Student: A histidine on one of the target's helices has two leucines and a tyrosine from the binder gathered around it. The target is a bacterial HAD hydrolase family protein, or possibly one domain of it: MIRVLALDVDGVLTNGEVVLDEAGRESKALFFRDIDAIFAARRKGLDVVLVTGEETPIVDAIARKLEIEHVYAGHRDKAAAVHGVSTALDVPLAQICYVGDAARDAPALELVGLGLAPADAAEEAKAAADRVLERCGGRGCVEEALRIIFAGK

The starting design is a minibinder of 70 residues: QSPEEFFRERLEILERAGDDEGAMEVLEALLRLVLGRNPREYEAFRRRYRELRKRVRARERLRRELELRQ

Folding the sequences together gives this model.
Amino acid sequence: MIRVLALDVDGVLTNGEVVLDEAGRESKALFFRDIDAIFAARRKGLDVVLVTGEETPIVDAIARKLEIEHVYAGHRDKAAAVHGVSTALDVPLAQICYVGDAARDAPALELVGLGLAPADAAEEAKAAADRVLERCGGRGCVEEALRIIFAGK
Amino acid sequence: QSPEEFFRERLEILERAGDDEGAMEVLEALLRLVLGRNPREYEAFRRRYRELRKRVRARERLRRELELRQ
């Protein structure tokens, strides 16, 4: 039974793009159905955490909007990050679901009890995942992941 | 005796017994112990863990298929 959903930010919660203005300010888009699904999942007792290689104000803003307390920022080694999630929350790897889209996510996808890759993920992530999702990053892949978790998978 | 030595001995026992789920639990502990300290050992344990996980999942799929047939 999955007790923790660990999410990469870029290419999972977002579509992997960044919009820059003339002042160099960065913007990213979130998908409201994914946001709503995360809040509904937490009301059912699922822990949701973020795993990202970036320590940026956008990541902080995303965590605040989603009301996510546990953010594992600055971890380019995604396997190490997932071990950190397991230790901090006292949850075995078998009870963690990880959603990741990039080649560097492959070691984490292989370690967790349920590894999921969005439809538009890199080939290395797809090969490492237990399932490739039908939805793309920033376009419902998190809602889809949550449906899989609550269906008992 | 160190925790690592204990878990290595326990892993051997569980593997001889064919207890894949128990071996995975012990390997998870070993992965934590060697993380960041011994990259070669970490990778060896990680590959073993992944093989066991695949084997356990394959057995679960087969069990479900047989139950549906019944």
């Amino acid at each position: 039974m999955i007790r923790v959903l660990a999410l990469d930010v870029d290419g999972v919660l977002t579509n992997g793009e960044v919009v820059l203005d003339e002042a160099g300010r960065e913007s990213k888009a979130l998908f409201f159905r994914d946001i709503d699904a995360i809040f509904a999942a937490r009301r059912k007792g699922l822990d949701v955490v973020l795993v990202t290689g970036e320590e940026t104000p956008i990541v902080d803003a995303i965590a605040r909007k989603l009301e996510i307390e546990h953010v594992y920022a600055g971890h380019r080694d995604k396997a190490a990050a997932v071990h950190g999630v397991s230790t901090a929350l006292d949850v075995p790897l078998a009870q963690i679901c990880y959603v990741g889209d990039a080649a560097r996510d492959a070691p984490a996808l292989e370690l967790v009890g349920l590894g999921l890759a969005p439809a538009d993920a890199a080939e290395e992530a797809k090969a490492a995942a237990d399932r490739v999702l039908e939805r793309c990053g920033g376009r419902g892949c998190v809602e889809e992941a949550l449906r899989i978790i609550f269906a008992g998978k | 005796q160190s925790p690592e030595e204990f878990f290595r001995e326990r892993l051997e026992i569980l593997e001889r017994a064919g207890d894949d789920e128990g071996a995975m639990e012990v390997l998870e502990a070993l992965l934590r112990l060697v993380l960041g300290r011994n990259p070669r050992e970490y990778e060896a344990f990680r590959r073993r863990y992944r093989e066991l996980r695949k084997r356990v999942r394959a057995r679960e799929r087969l069990r479900r298929e047989l139950e549906l047939r019944q």

How do they meet?

Tutor: That histidine is target H83, and its neighbors are binder L31, L35 and Y42. The binder's second helix also reaches target P92 and L93, while its third runs past target E110 through G113 to D130. All structures and binding effects here are computed, and none has been checked by experiment.

Student: What does the binder substitution L31M do?

Tutor: It gives a predicted gain. Leucine, in the second helix, touches only target H83, whereas methionine rests against both H83 and L111. Its longer, flexible chain probably lets it span the two. M31 becomes part of the parent sequence, from which the next mutant is made.

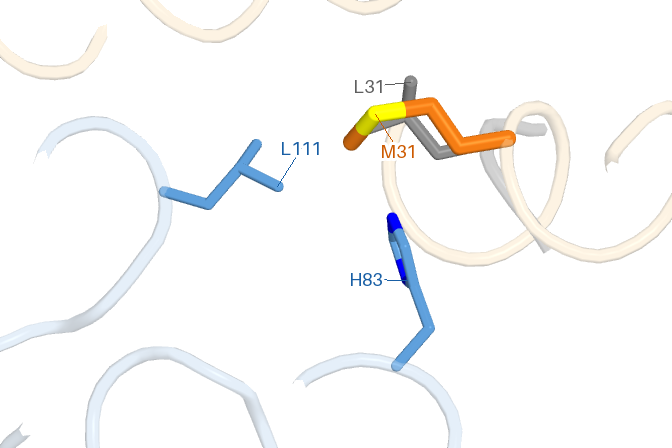
L31M beside target H83 and L111, with the old side chain in gray, the new one in orange and target residues in blue. Dashes in these pictures mark polar contacts in a single prediction; some don't hold up in repeat predictions, and the text doesn't count them.

Student: How about Y49W, in the third helix?

Tutor: That mutant is inferior by the score. Tyrosine lies against target L93 and L111 and hydrogen bonds to the L111 backbone. With tryptophan the binder cannot be placed reliably, so its contacts are unknown. The bulkier ring, which lacks a hydroxyl, may fit poorly. Y49 stays.

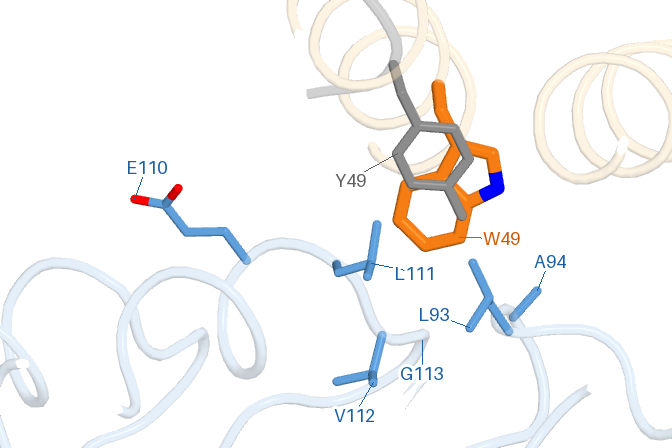
Y49W with target L93, A94 and E110 through G113.

Student: And Y42W, earlier in that helix?

Tutor: The predicted effect is strongly negative. Y42 both leans on target H83 and hydrogen bonds to it, while the mutant has no dependable binding arrangement. Tryptophan differs in size and in where its hydrogen bond donor sits, so it plausibly cannot do both jobs. The parent sequence keeps tyrosine.

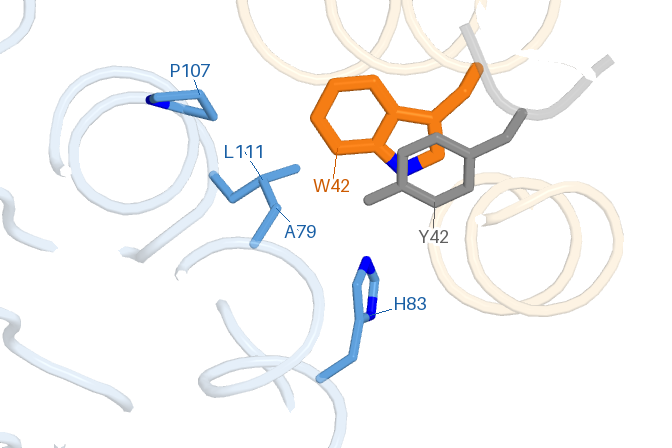
Y42W near target A79, H83, P107 and L111.

Student: What happens with L35I, in the loop between those helices?

Tutor: There is a predicted loss, so leucine remains. L35 nestles against target A80 and H83, but the mutant's placement is uncertain. Both side chains are hydrophobic and equal in size, which suggests that shape matters: isoleucine branches closer to the backbone.

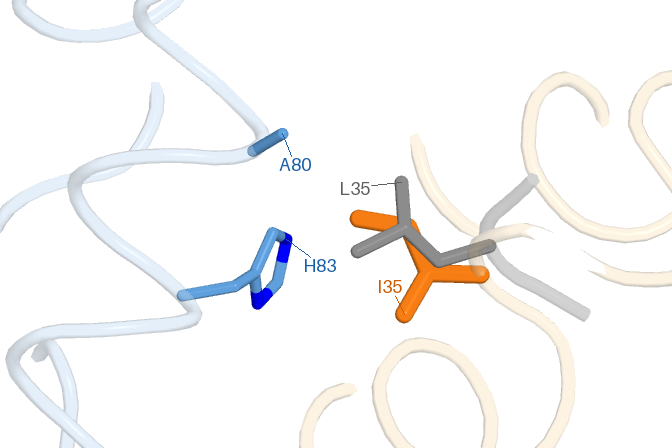
L35I next to target A80 and H83.

Student: What about R32L, in the second helix?

Tutor: It is far inferior by the score and is set aside. R32 only grazes target H83, S86 and T87, and the mutant yields no trustworthy model of the complex. Such light contacts do not explain so large an effect.

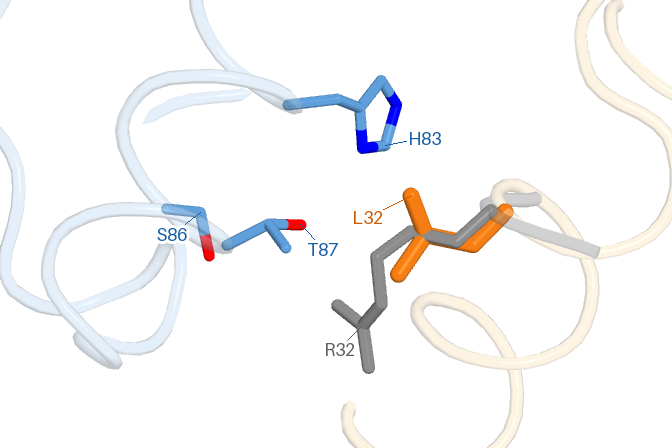
R32L alongside target H83, S86 and T87.

Student: How does R46N fare, in the third helix?

Tutor: It brings a large predicted loss. Arginine forms a salt bridge with target E110 and lies against L111, and with asparagine the binder's position is unresolved. The much shorter polar side chain may be unable to supply either charge pairing or useful packing. R46 is retained.

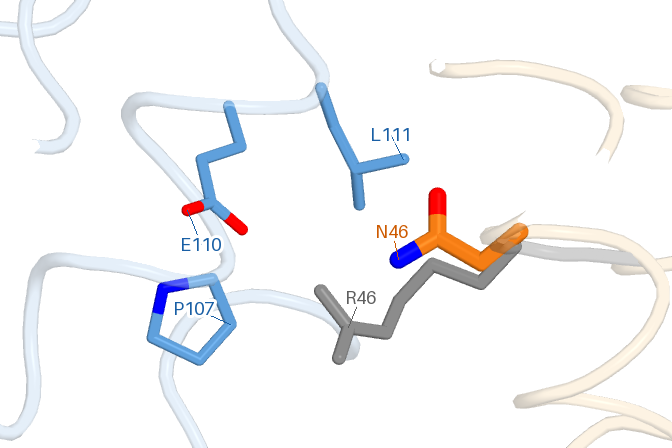
R46N laid onto the earlier design's pose, with target P107, E110 and L111.

Student: And R57K, further along that helix?

Tutor: The predicted effect is strongly positive. Arginine hydrogen bonds to the backbone of target V112 and G113 and forms a salt bridge with D130. Lysine gives up the V112 bond, keeps the other interactions and also packs against D130. Its compact charged tip may sit more snugly there, although the contacts change little for so large a gain. K57 joins M31 in the parent sequence.

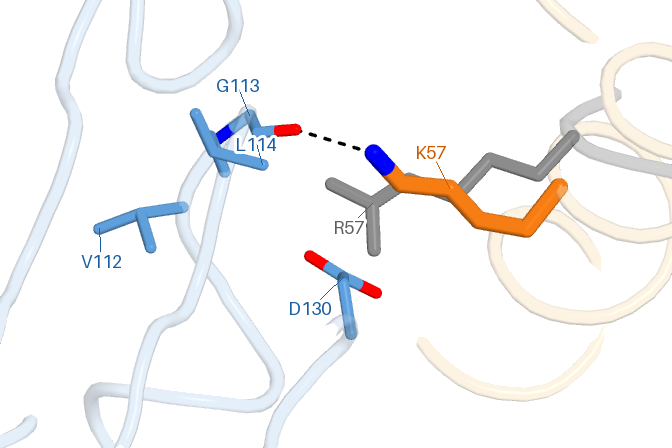
R57K with target V112, G113, L114 and D130.

Student: Returning to binder position 31, what does M31T do?

Tutor: By the score, it is far inferior. Methionine bridges target H83 and L111, whereas the threonine mutant has no reliable fit. Threonine is short and partly polar. Taken with the leucine comparison, this suggests that the position needs hydrophobic reach, and M31 stays.

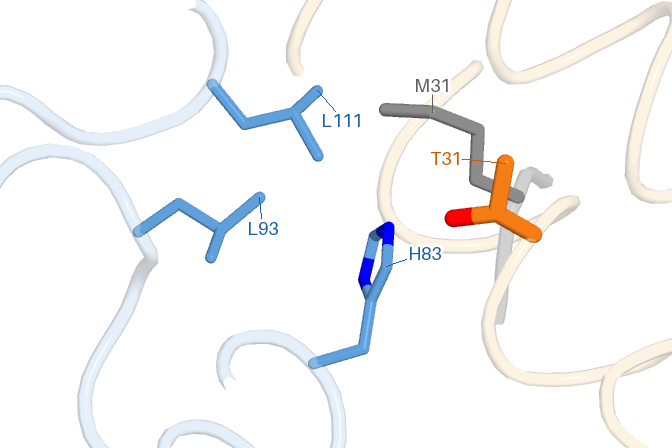
M31T among target H83, L93 and L111.

Student: What comes of Y49H?

Tutor: A large predicted loss, which leaves Y49 in place. Histidine still touches target L111 but loses the hydrogen bond to its backbone. Elsewhere, binder E28 loses a hydrogen bond to target S86 and its contact with P92. Since larger and smaller rings both fall short, tyrosine seems to offer a suitable length and shape, with a hydroxyl at the tip.

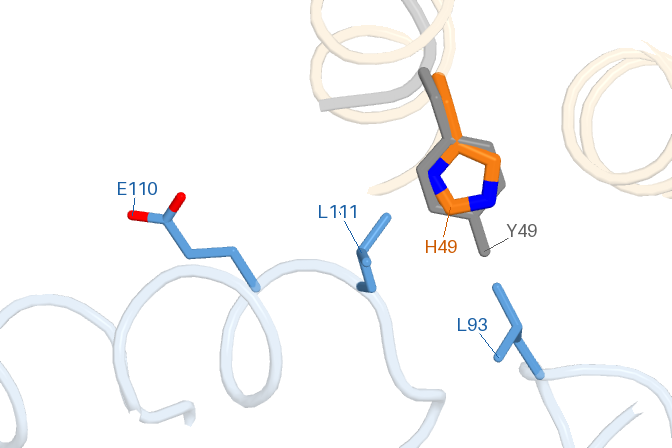
Y49H beside target L93, E110 and L111.

Student: How about R53Y, a turn further along?

Tutor: Its predicted effect is strongly negative, and it is not adopted. R53 hydrogen bonds to the backbone of target L109, E110 and V112, rests against E110 and pairs with the charge of D130. The mutant cannot be positioned with confidence. A rigid, neutral ring is presumably a poor match for backbone oxygens beside an acidic side chain.

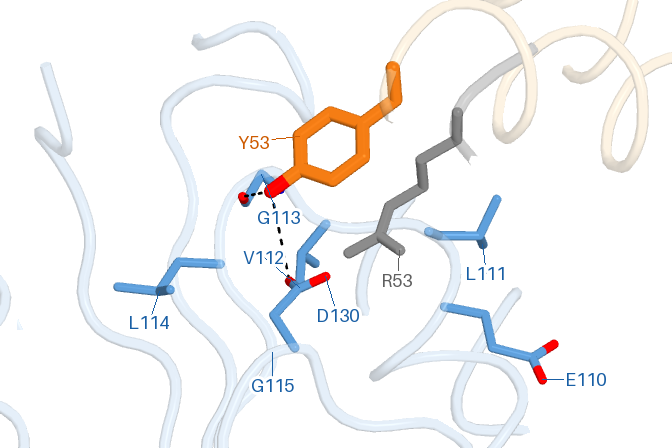
R53Y with target E110 through G115 and D130.

Student: What does R50V do in the same helix?

Tutor: This mutant is superior by the score. Arginine packs against target E110 and forms a salt bridge with it, while valine keeps only the packing. Binder E28 also loses its hydrogen bond to target S86. These contacts do not explain the gain, but they suggest that this salt bridge is dispensable. The parent sequence now carries M31, V50 and K57.

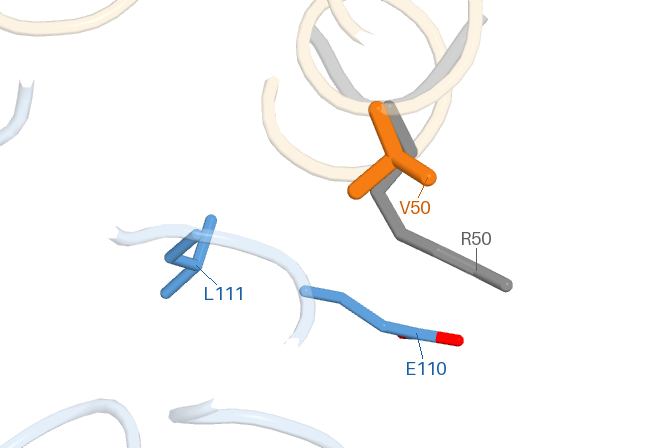
R50V next to target E110 and L111.

Student: And E28S, back in the second helix?

Tutor: The result is a predicted loss. Glutamate lies along target P92 and L93 and hydrogen bonds to the L93 backbone. Serine merely brushes L93, probably because it is too short to make that bond. E28 is kept.

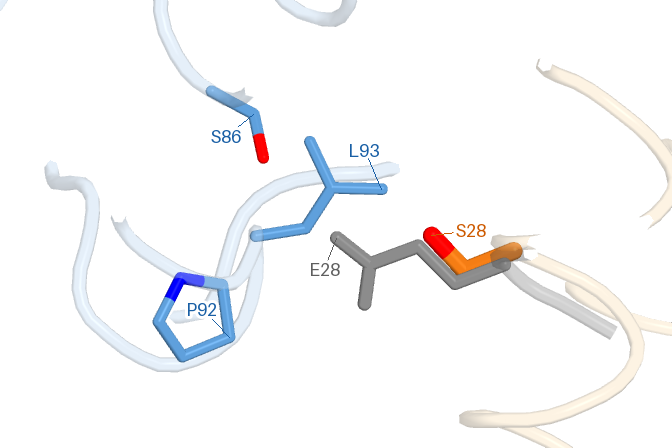
E28S near target S86, P92 and L93.

Student: How does R53K compare with the parent sequence?

Tutor: It is about level by the score, so R53 stays. Lysine reproduces arginine's backbone hydrogen bonds, its packing against target E110 and its salt bridge with D130. Meanwhile binder R46 gains contact with target L111, and binder Y49 loses its bond to that residue's backbone. Set beside R53Y, this suggests that a long, positively charged donor is what counts here.

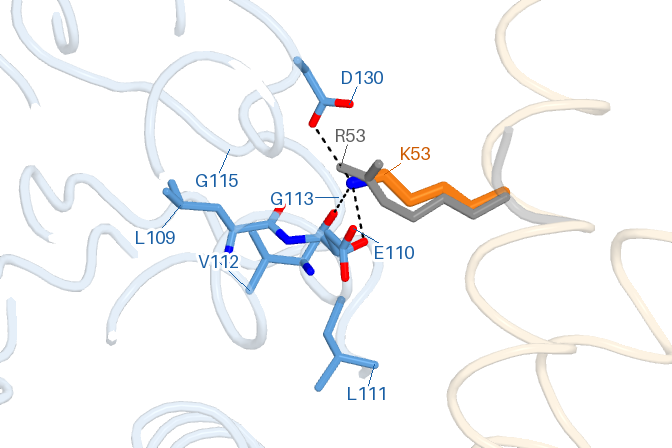
R53K with target L109 through G113, G115 and D130.

Student: What about R46F?

Tutor: The predicted effect is roughly neutral, and the substitution is not carried forward. Phenylalanine trades the salt bridge with target E110 for packing against P107 and L111, while binder E28 loses touch with target P92. Hydrophobic contact apparently can stand in for charge pairing, whereas asparagine may have offered neither.

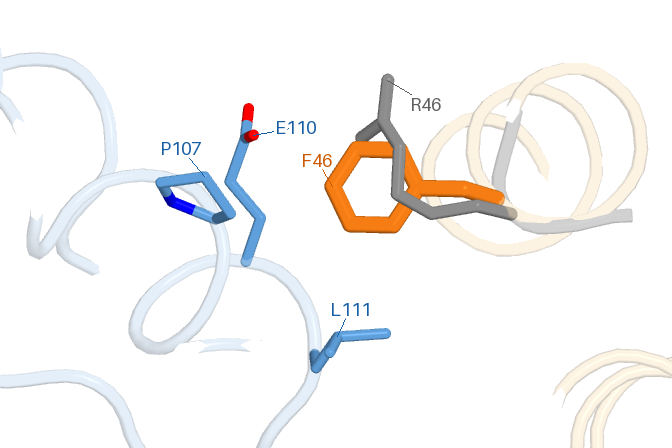
R46F beside target P107, E110 and L111.

Student: What happens with E28D?

Tutor: There is no clear predicted gain or loss. Aspartate no longer touches target P92, but it keeps both the packing against L93 and the bond to its backbone. Together with the serine result, that points to L93 as the more important partner. The parent sequence retains E28.

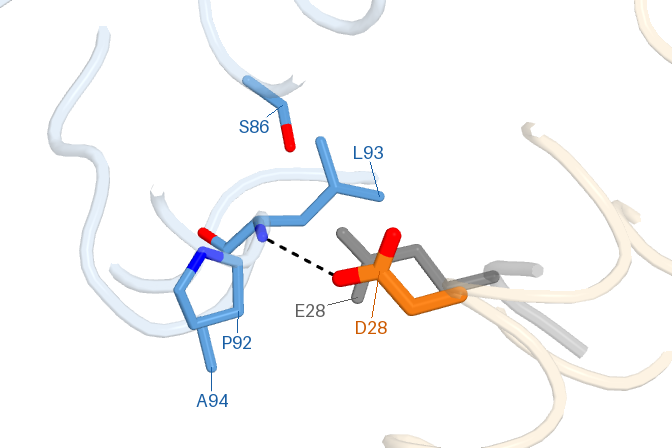
E28D with target S86, P92, L93 and A94.

Student: And S2T, in the loop at the binder's N terminus?

Tutor: It is essentially unchanged by the score. Neither serine nor threonine makes lasting contact with the target, which probably explains why. S2 stays.

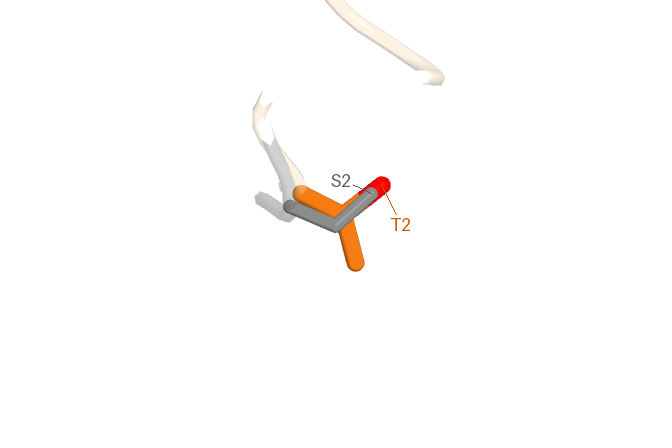
S2T, with no target residue close enough to be drawn.

Student: Which design is best overall, then?

Tutor: The one combining L31M, R50V and R57K. It is far superior to the start by the score, and its interface is predicted with confidence: QSPEEFFRERLEILERAGDDEGAMEVLEALMRLVLGRNPREYEAFRRRYVELRKRVKARERLRRELELRQ

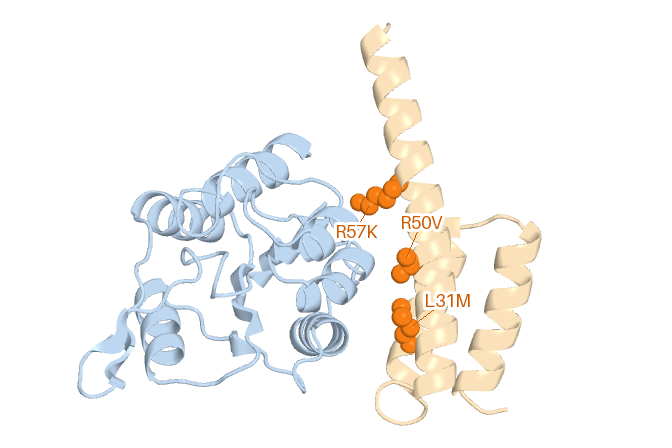
The whole final complex, with the target in pale blue, the binder in pale orange and the side chains changed by L31M, R50V and R57K as orange spheres.

Student: What does this target want from a binder?

Tutor: Around target H83 and L111, the predictions favor closely fitted packing: methionine at binder position 31, leucine at 35, and tyrosines at 42 and 49, which also offer hydrogen bonds. Along the target backbone from L109 to G113, and at D130, they favor long, positive side chains, with arginine or lysine at binder position 53 and lysine at 57. Either acidic residue at binder position 28 can reach the backbone of target L93. Binder position 46 accepts arginine or phenylalanine, and 50 does better with valine than with arginine.

The predictions argue against short polar side chains such as serine at binder position 28, threonine at 31 and asparagine at 46. They also disfavor tryptophan in place of either tyrosine, histidine at 49, tyrosine at 53 and isoleucine at 35. They favor keeping binder R32 over leucine as well, even though it hardly meets the target.